# Molecular recognition of the flavin reductase ActVB by a minibinder

The target is the flavin reductase ActVB protein from Halobacteria.

Target sequence: MVDAEQFRSVLGQFATGVTVVTLPGDPPHGITVSAFASLSIDPPLVLISLDHDTDAHRRLADGDDDGFAVNILARDQREVGEFFAGMTDDGDPLAEATDAPATGAPVFGDDLAYVDCSLYDSFEAGDHTVYVGRVEAADVLNPEAEPLTYHRGEWGTIPAAASDA

Starting minibinder sequence: SEVDELLELIKQLPPEEKAVAAQLMFAFGQAYTNPIPKEEIVAKAEDLQERYKDNPLLAKALKKIEDFMTEQLFNQ

This is the structural model for those sequences.
């Protein structure tokens, strides 16, 4: 069996963008997620993976919410990423959010982009569940902003010239 | 649909094998937006299929992931 700390260290070598997955319920909810990927263009489907030990997973699994937005964070949103990762507890980023057009899930004004998804399907995968979202709406909000990245436990970005390719 | 057939095939796998399938799906989806050559992700999918060739259901799921996601994401 692969050691859990070694496994997490190996996974950390893969640089990712950073997202905050938000749920439209009452109260609205958010969680920082690096496990975001496209699945299909037609139909337009995306994937997120949520740890079973999270409120976001429980709300989707229990049917309390049937949609979510994926907020793709910009460099200047590191504090938002930290907040929804549980690293800080100062402020209330959801208070400044707007409602995504199809699901009403929170979207942040400084996002690079978002996808607004109805829940299409899910399957368990170890101690996580993969949720498949059908993209109902999507927009690039700040096309000139640099992305927020996470690599080897470090927050970072990609210079605009490198990310335009 | 083709994606529904893929998802239903994955759901037939035991839990640990679903995790393998999920990892490959994320690798394809993330390679779409990353500077990793598509050939490397396809080669990874084929290495996994060979590694698990004695597990026909998992190998079939891995092949279907490769075929579907290459067509959807890489062949535009």
């Amino acid at each position: 069996m692969v050691d859990a700390e070694q496994f997490r260290s190996v996974l950390g070598q893969f640089a990712t963008g950073v997202t905050v997955v938000t749920l439209p319920g009452d109260p609205p909810h958010g969680i920082t997620v690096s496990a975001f990927a496209s699945l299909s263009i037609d139909p337009p489907l995306v994937l997120i993976s949520l740890d079973h030990d999270t409120d976001a997973h429980r709300r989707l699994a229990d049917g309390d919410d049937d949609g979510f937005a994926v907020n793709i964070l910009a460099r200047d949103q590191r504090e938002v990423g930290e907040f929804f990762a549980g690293m800080t507890d100062d402020g209330d980023p959801l208070a400044e959010a707007t409602d995504a057009p199809a699901t009403g899930a929170p979207v942040f004004g400084d996002d690079l982009a978002y996808v607004d998804c109805s829940l299409y399907d899910s399957f368990e995968a170890g101690d996580h569940t993969v949720y498949v979202g059908r993209v109902e709406a999507a927009d690039v909000l700040n096309p000139e902003a640099e992305p927020l990245t996470y690599h080897r436990g470090e927050w970072g970005t990609i210079p605009a010239a490198a990310s335009d390719a | 649909s083709e994606v529904d057939e893929l998802l239903e095939l994955i759901k037939q796998l035991p839990p640990e094998e679903k995790a393998v399938a999920a990892q490959l799906m994320f690798a394809f989806g993330q390679a779409y937006t990353n500077p990793i050559p598509k050939e490397e992700i396809v080669a990874k999918a084929e290495d996994l299929q060979e590694r698990y060739k004695d597990n026909p259901l998992l190998a079939k799921a891995l092949k279907k992931i490769e075929d579907f996601m290459t067509e959807q994401l890489f062949n535009q």

All structures and binding outcomes described here are computational predictions, not laboratory measurements.

## The pocket around target F36 and L47

The first candidate makes the change F26Y in helix 2 of the starting design, which serves as the reference. Binder F26 nestles among target A35, F36, A37, L47, I48, S49 and V130. The result is a predicted loss. Y26 hydrogen-bonds to the backbone of target S34 and keeps A35 through A37 but leaves the rest, while binder Q30 loses target A37. The hydroxyl probably draws the ring out of this largely nonpolar pocket.

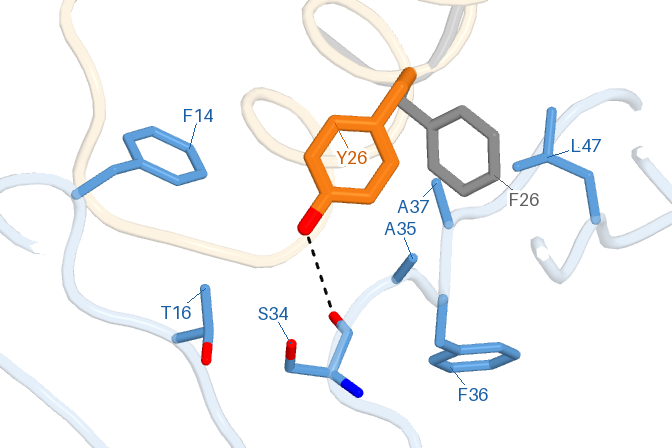
F26Y near target S34, F36 and L47, with the old side chain gray, the new one orange and target residues blue. Dashes in these pictures mark polar contacts in a single prediction; a bond that most other predictions lack is treated as absent in the text.

The next candidate pairs F26Y with D4V, replacing a helix 1 aspartate that hydrogen-bonds to target Y120. It is disfavored by the calculation. V4 only grazes Y120, Y26 again bonds to the target S34 backbone, and binder V3 and Q30 lose target L39 and A37, respectively. Valine cannot make the aspartate's hydrogen bond, though the tyrosine alone could explain the loss.

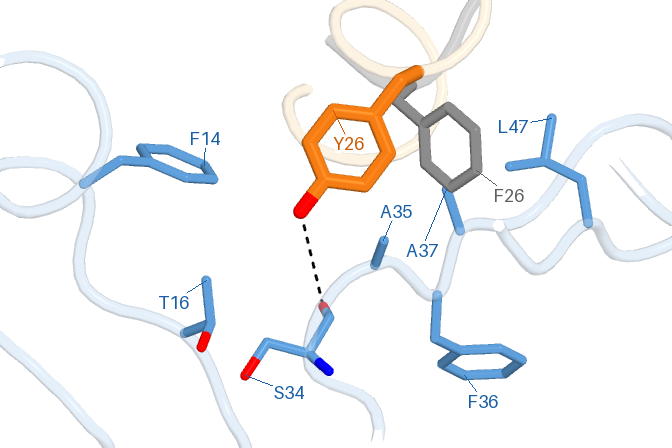
F26Y beside target S34, A35, F36 and A37.

F26Y is then combined with K11L in helix 1, where the lysine forms a salt bridge with target D121 and lies against F123. This pair is expected to reduce affinity sharply, and the binder cannot be placed reliably. Since F26Y alone costs less, removing the salt bridge plausibly adds to the damage.

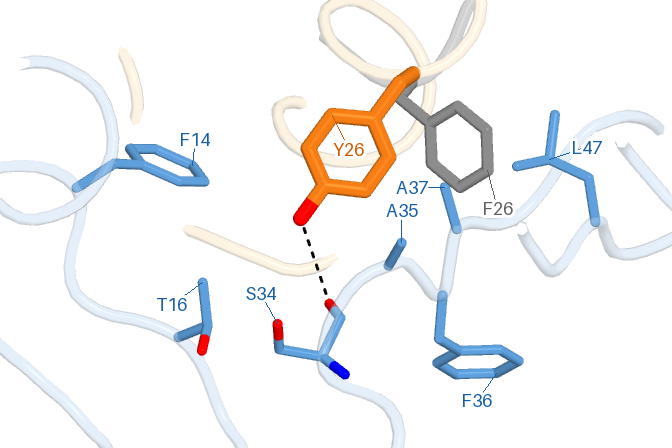
F26Y among target F14, T16, A35 and L47.

## Helix 2 and its neighbors along the target strands

Two helix 2 changes come together in A19R and G29I. Binder A19 rests on target A125, and G29 just brushes target A37 and S38. The candidate underperforms badly in silico. No dependable binding geometry emerges; either larger side chain might crowd the helix away from the strands.

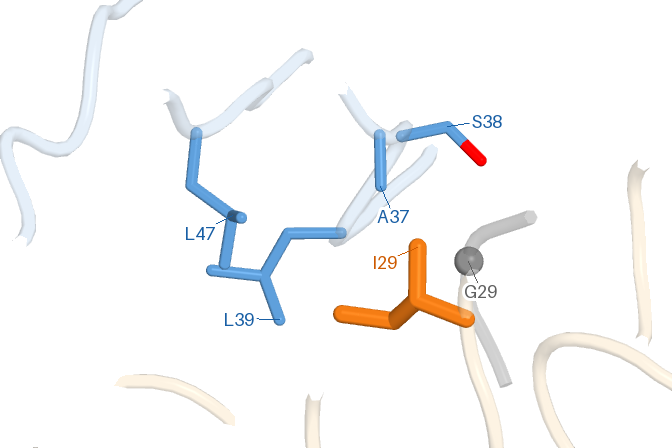
G29I beside target A37, S38, L39 and L47.

Another candidate alters that glycine with G29Y and adds Q72N in helix 4. Binder Q72 hydrogen-bonds to target S40 and to the backbone of I41 and D42. A large predicted loss follows. Y29 meets target F36, A37 and S38, but binder M25, F26 and Q30 shed contacts, and N72 hardly reaches the target. The ring may act as a wedge, while asparagine seems too short for the glutamine's bonds.

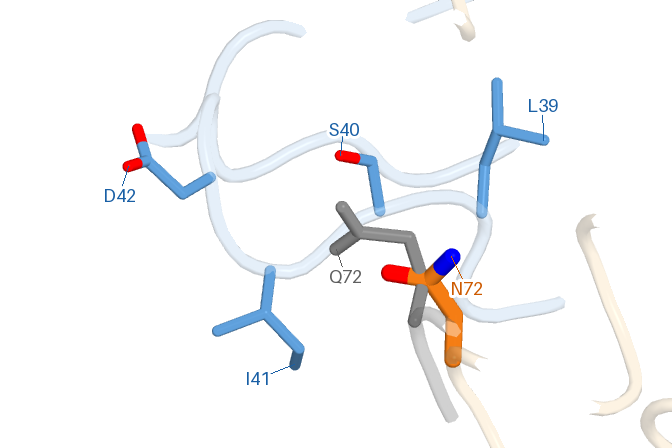
Q72N alongside target L39, S40, I41 and D42.

I10F and N34W introduce aromatic rings in helices 1 and 2. Binder I10 leans on target F123, whereas N34 only skims target F14 and A15. The calculation strongly disfavors the pair. With no trustworthy model of the complex, contacts cannot show which ring is responsible.

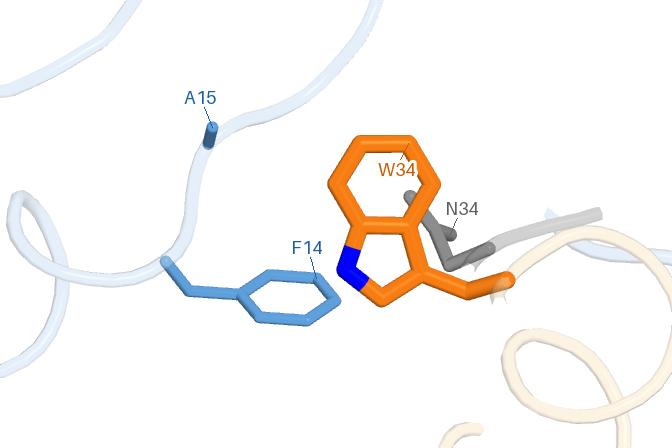
N34W next to target F14 and A15.

G29T, on its own, replaces the glycine facing target A37 and S38. It is predicted to diminish binding greatly, and the binder's placement becomes uncertain. Even a modest branched side chain appears to be too much here, although threonine's limited liking for helices may also matter.

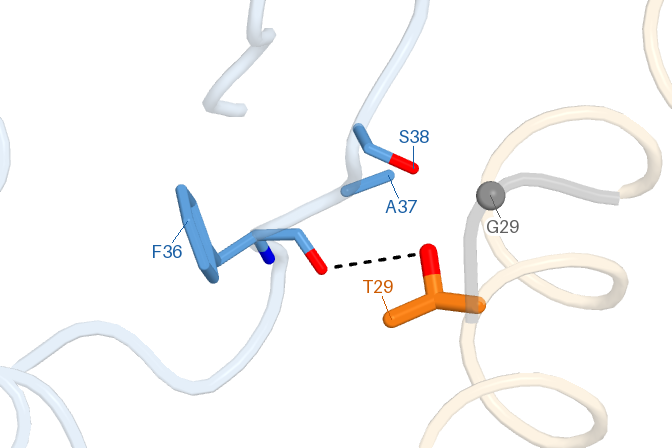
G29T facing target F36, A37 and S38.

## The target strand and loop from F36 to D42

Q30V and Q72M exchange two glutamines for nonpolar residues. Binder Q30, in helix 2, touches target F14 and A37 and hydrogen-bonds to the F36 backbone; Q72 bonds along target S40 to D42. The candidate is expected to reduce affinity. V30 keeps only F14, M72 lies against target L39 and S40, and binder L73 loses target S38 and I41. Nonpolar contact apparently does not repay the lost hydrogen bonds.

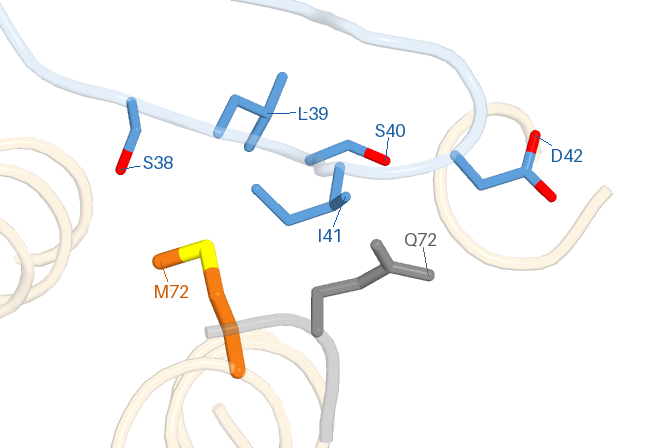
Q72M along the target segment from S38 to D42.

Q30M replaces the same partner of target F36, now together with F68L in helix 4, where the ring rests on target S40. This combination underperforms in silico. M30 contacts target F14 and A35 without the backbone bond, L68 finds no lasting partner, and binder A19 parts from target A125. Both the missing amide and the shorter reach of leucine could contribute.

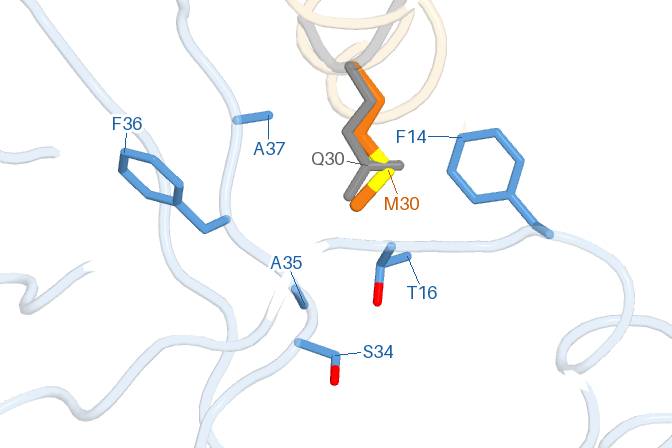
Q30M near target F14, A35, F36 and A37.

F26L changes the ring in the target's F36 and L47 pocket, while Q76M changes the binder's terminal residue, which lightly touches target I41. The outcome is a predicted loss. M76 settles against I41 and binder Q30 gains a bond to the target S34 backbone, but L26 retains only A35, and binder Q30 and L73 lose target A37 and S38. Leucine probably leaves the pocket underfilled.

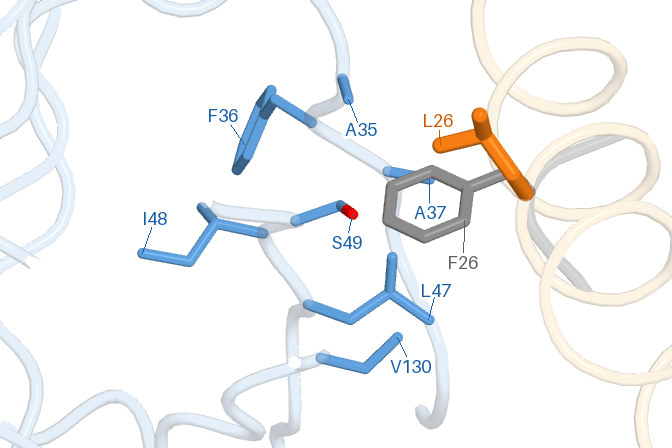
F26L amid target A35, F36, A37, L47, I48, S49 and V130.

## The rim near target F14 and A15

N34R alters the end of helix 2, where asparagine skims target F14 and A15. It comes with K44Y in helix 3, whose lysine has no persistent target contact. The candidate is favored by the calculation and becomes the reference. R34 lies against F14 and hydrogen-bonds to the A15 backbone, while Y44 stays off the target. Arginine's long stem and polar tip offer a plausible explanation, but neither change is tested alone.

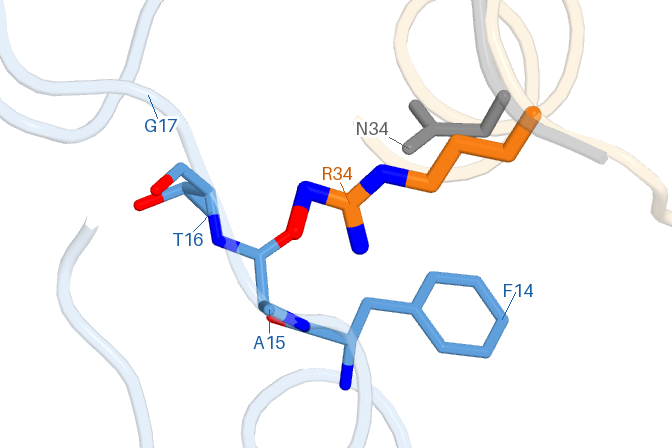
N34R beside target F14, A15, T16 and G17.

On this new reference, P35G replaces the adjoining loop proline, which does not steadily engage the target. The change is predicted to boost binding and is carried forward. G35 has no regular partner either, so contacts do not explain the gain. A freer backbone may help the flanking helices settle.

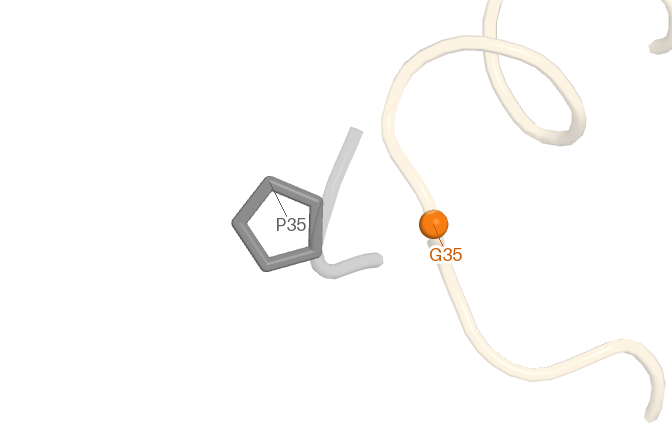
P35G in the binder, with no target residue close enough to be drawn.

## The face spanning target A37 to F123

G29Y is now tried alone on the reference carrying R34, G35 and Y44, where the glycine still brushes target A37 and S38. It is strongly disfavored by the calculation. Y29 contacts target F36, A37 and S38, and distant contacts rearrange: binder V3 trades target Y120 for L39 and P43, binder L7 loses target D121 and F123, and binder K18 meets F123. Bulk at position 29 seems to shift the whole binder, consistent with the results for isoleucine and threonine.

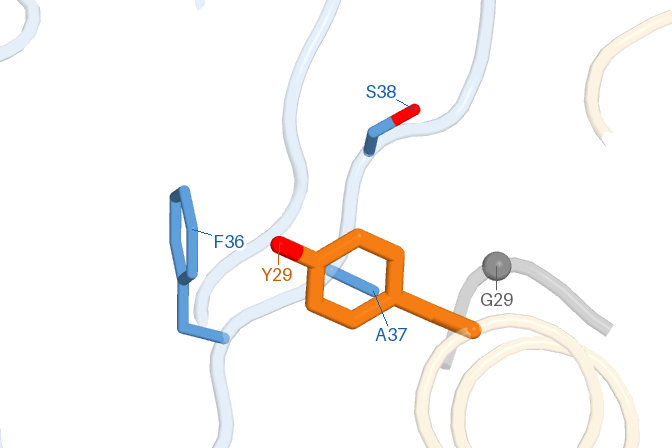
G29Y against target F36, A37 and S38.

I10Y and K11F place neighboring rings on helix 1. Both original residues touch target F123, and K11 also pairs with target D121. The predicted loss is large, and no reliable bound arrangement is found. Crowding around F123 and removal of the salt bridge are both reasonable suspects.

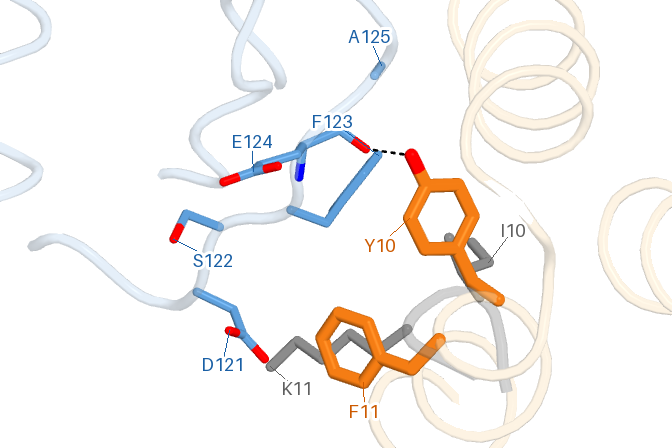
K11F and I10Y beside the target stretch from D121 to A125.

Q23D changes a helix 2 residue with no stable target contact, and M69Q changes a helix 4 residue lying against target L39. Together they are expected to enhance affinity, and both enter the reference. D23 remains unengaged and Q69 keeps L39. Binder Q30 and Y32 lose target A37 and I41, respectively, and binder Q72 loses its hydrogen bond to target S40, so the contacts leave this gain unexplained.

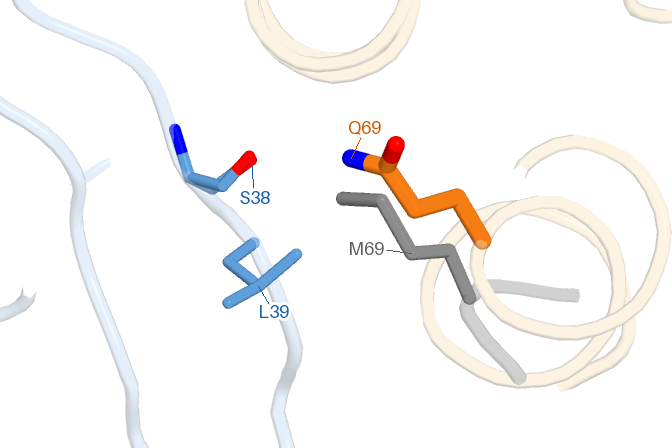
M69Q next to target S38 and L39.

A22D and T33I both fall in helix 2, where A22 sits against target F123 and T33 has no consistent partner. The candidate underperforms by a wide margin in silico. D22 touches target F123 and A125 and hydrogen-bonds to H128, while I33 reaches target F36, A37 and S38. However, binder L7 loses F123 and binder Q30 loses its bond to the F36 backbone. A partly buried charge or the added bulk may disturb the established fit.

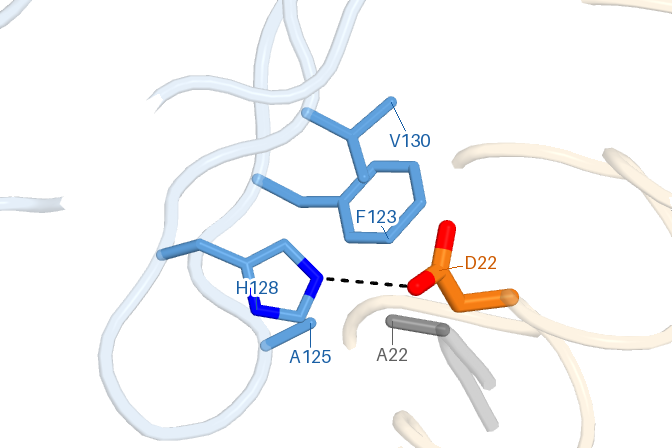
A22D among target F123, A125, H128 and V130.

## What the target asks of a binder

The best design carries Q23D, N34R, P35G, K44Y and M69Q. It far outperforms the starting design in silico, with a confidently predicted interface.

Final sequence: SEVDELLELIKQLPPEEKAVAADLMFAFGQAYTRGIPKEEIVAYAEDLQERYKDNPLLAKALKKIEDFQTEQLFNQ

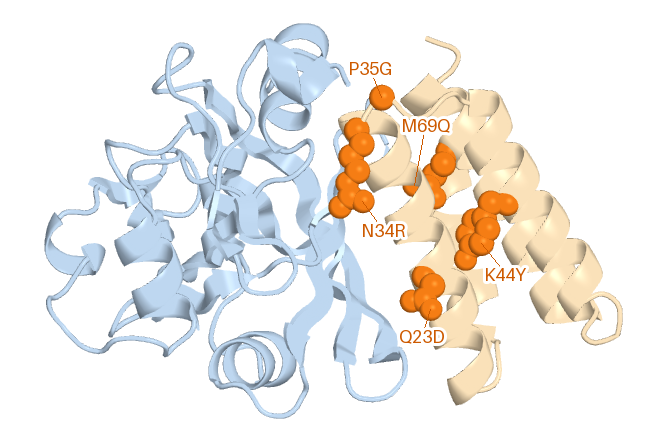
The whole final complex, with the target pale blue, the binder pale orange and side chains that differ from the start as orange spheres.

The predictions favor phenylalanine at binder position 26, filling the pocket around target F36, L47 and V130, and glycine at 29, where helix 2 passes target A37 and S38. Single changes support both preferences. Paired changes suggest keeping glutamines at 30 and 72, whose amides reach the target backbone at F36 and at I41 and D42.

Around target F123, the favored designs keep nonpolar binder residues L7, I10 and M25, small alanines at 19 and 22, and a lysine at 11 for target D121. Binder D4 bonds to target Y120, while binder F68, Q69 and L73 cover target L39 to I41.

The predicted gains come from candidates that leave the core of this interface in place and alter its margins. Only glycine at 35 earns individual credit, and the contacts first made by R34 are not among the steady ones in the final complex. The calculations argue against tyrosine at 26 and added bulk at 29 and, less directly, against leucine at 26, rings at 10, an acid at 22 or nonpolar replacements at 11, 30 and 72. New contacts alone are a poor guide, since several disfavored candidates make them while giving up established ones.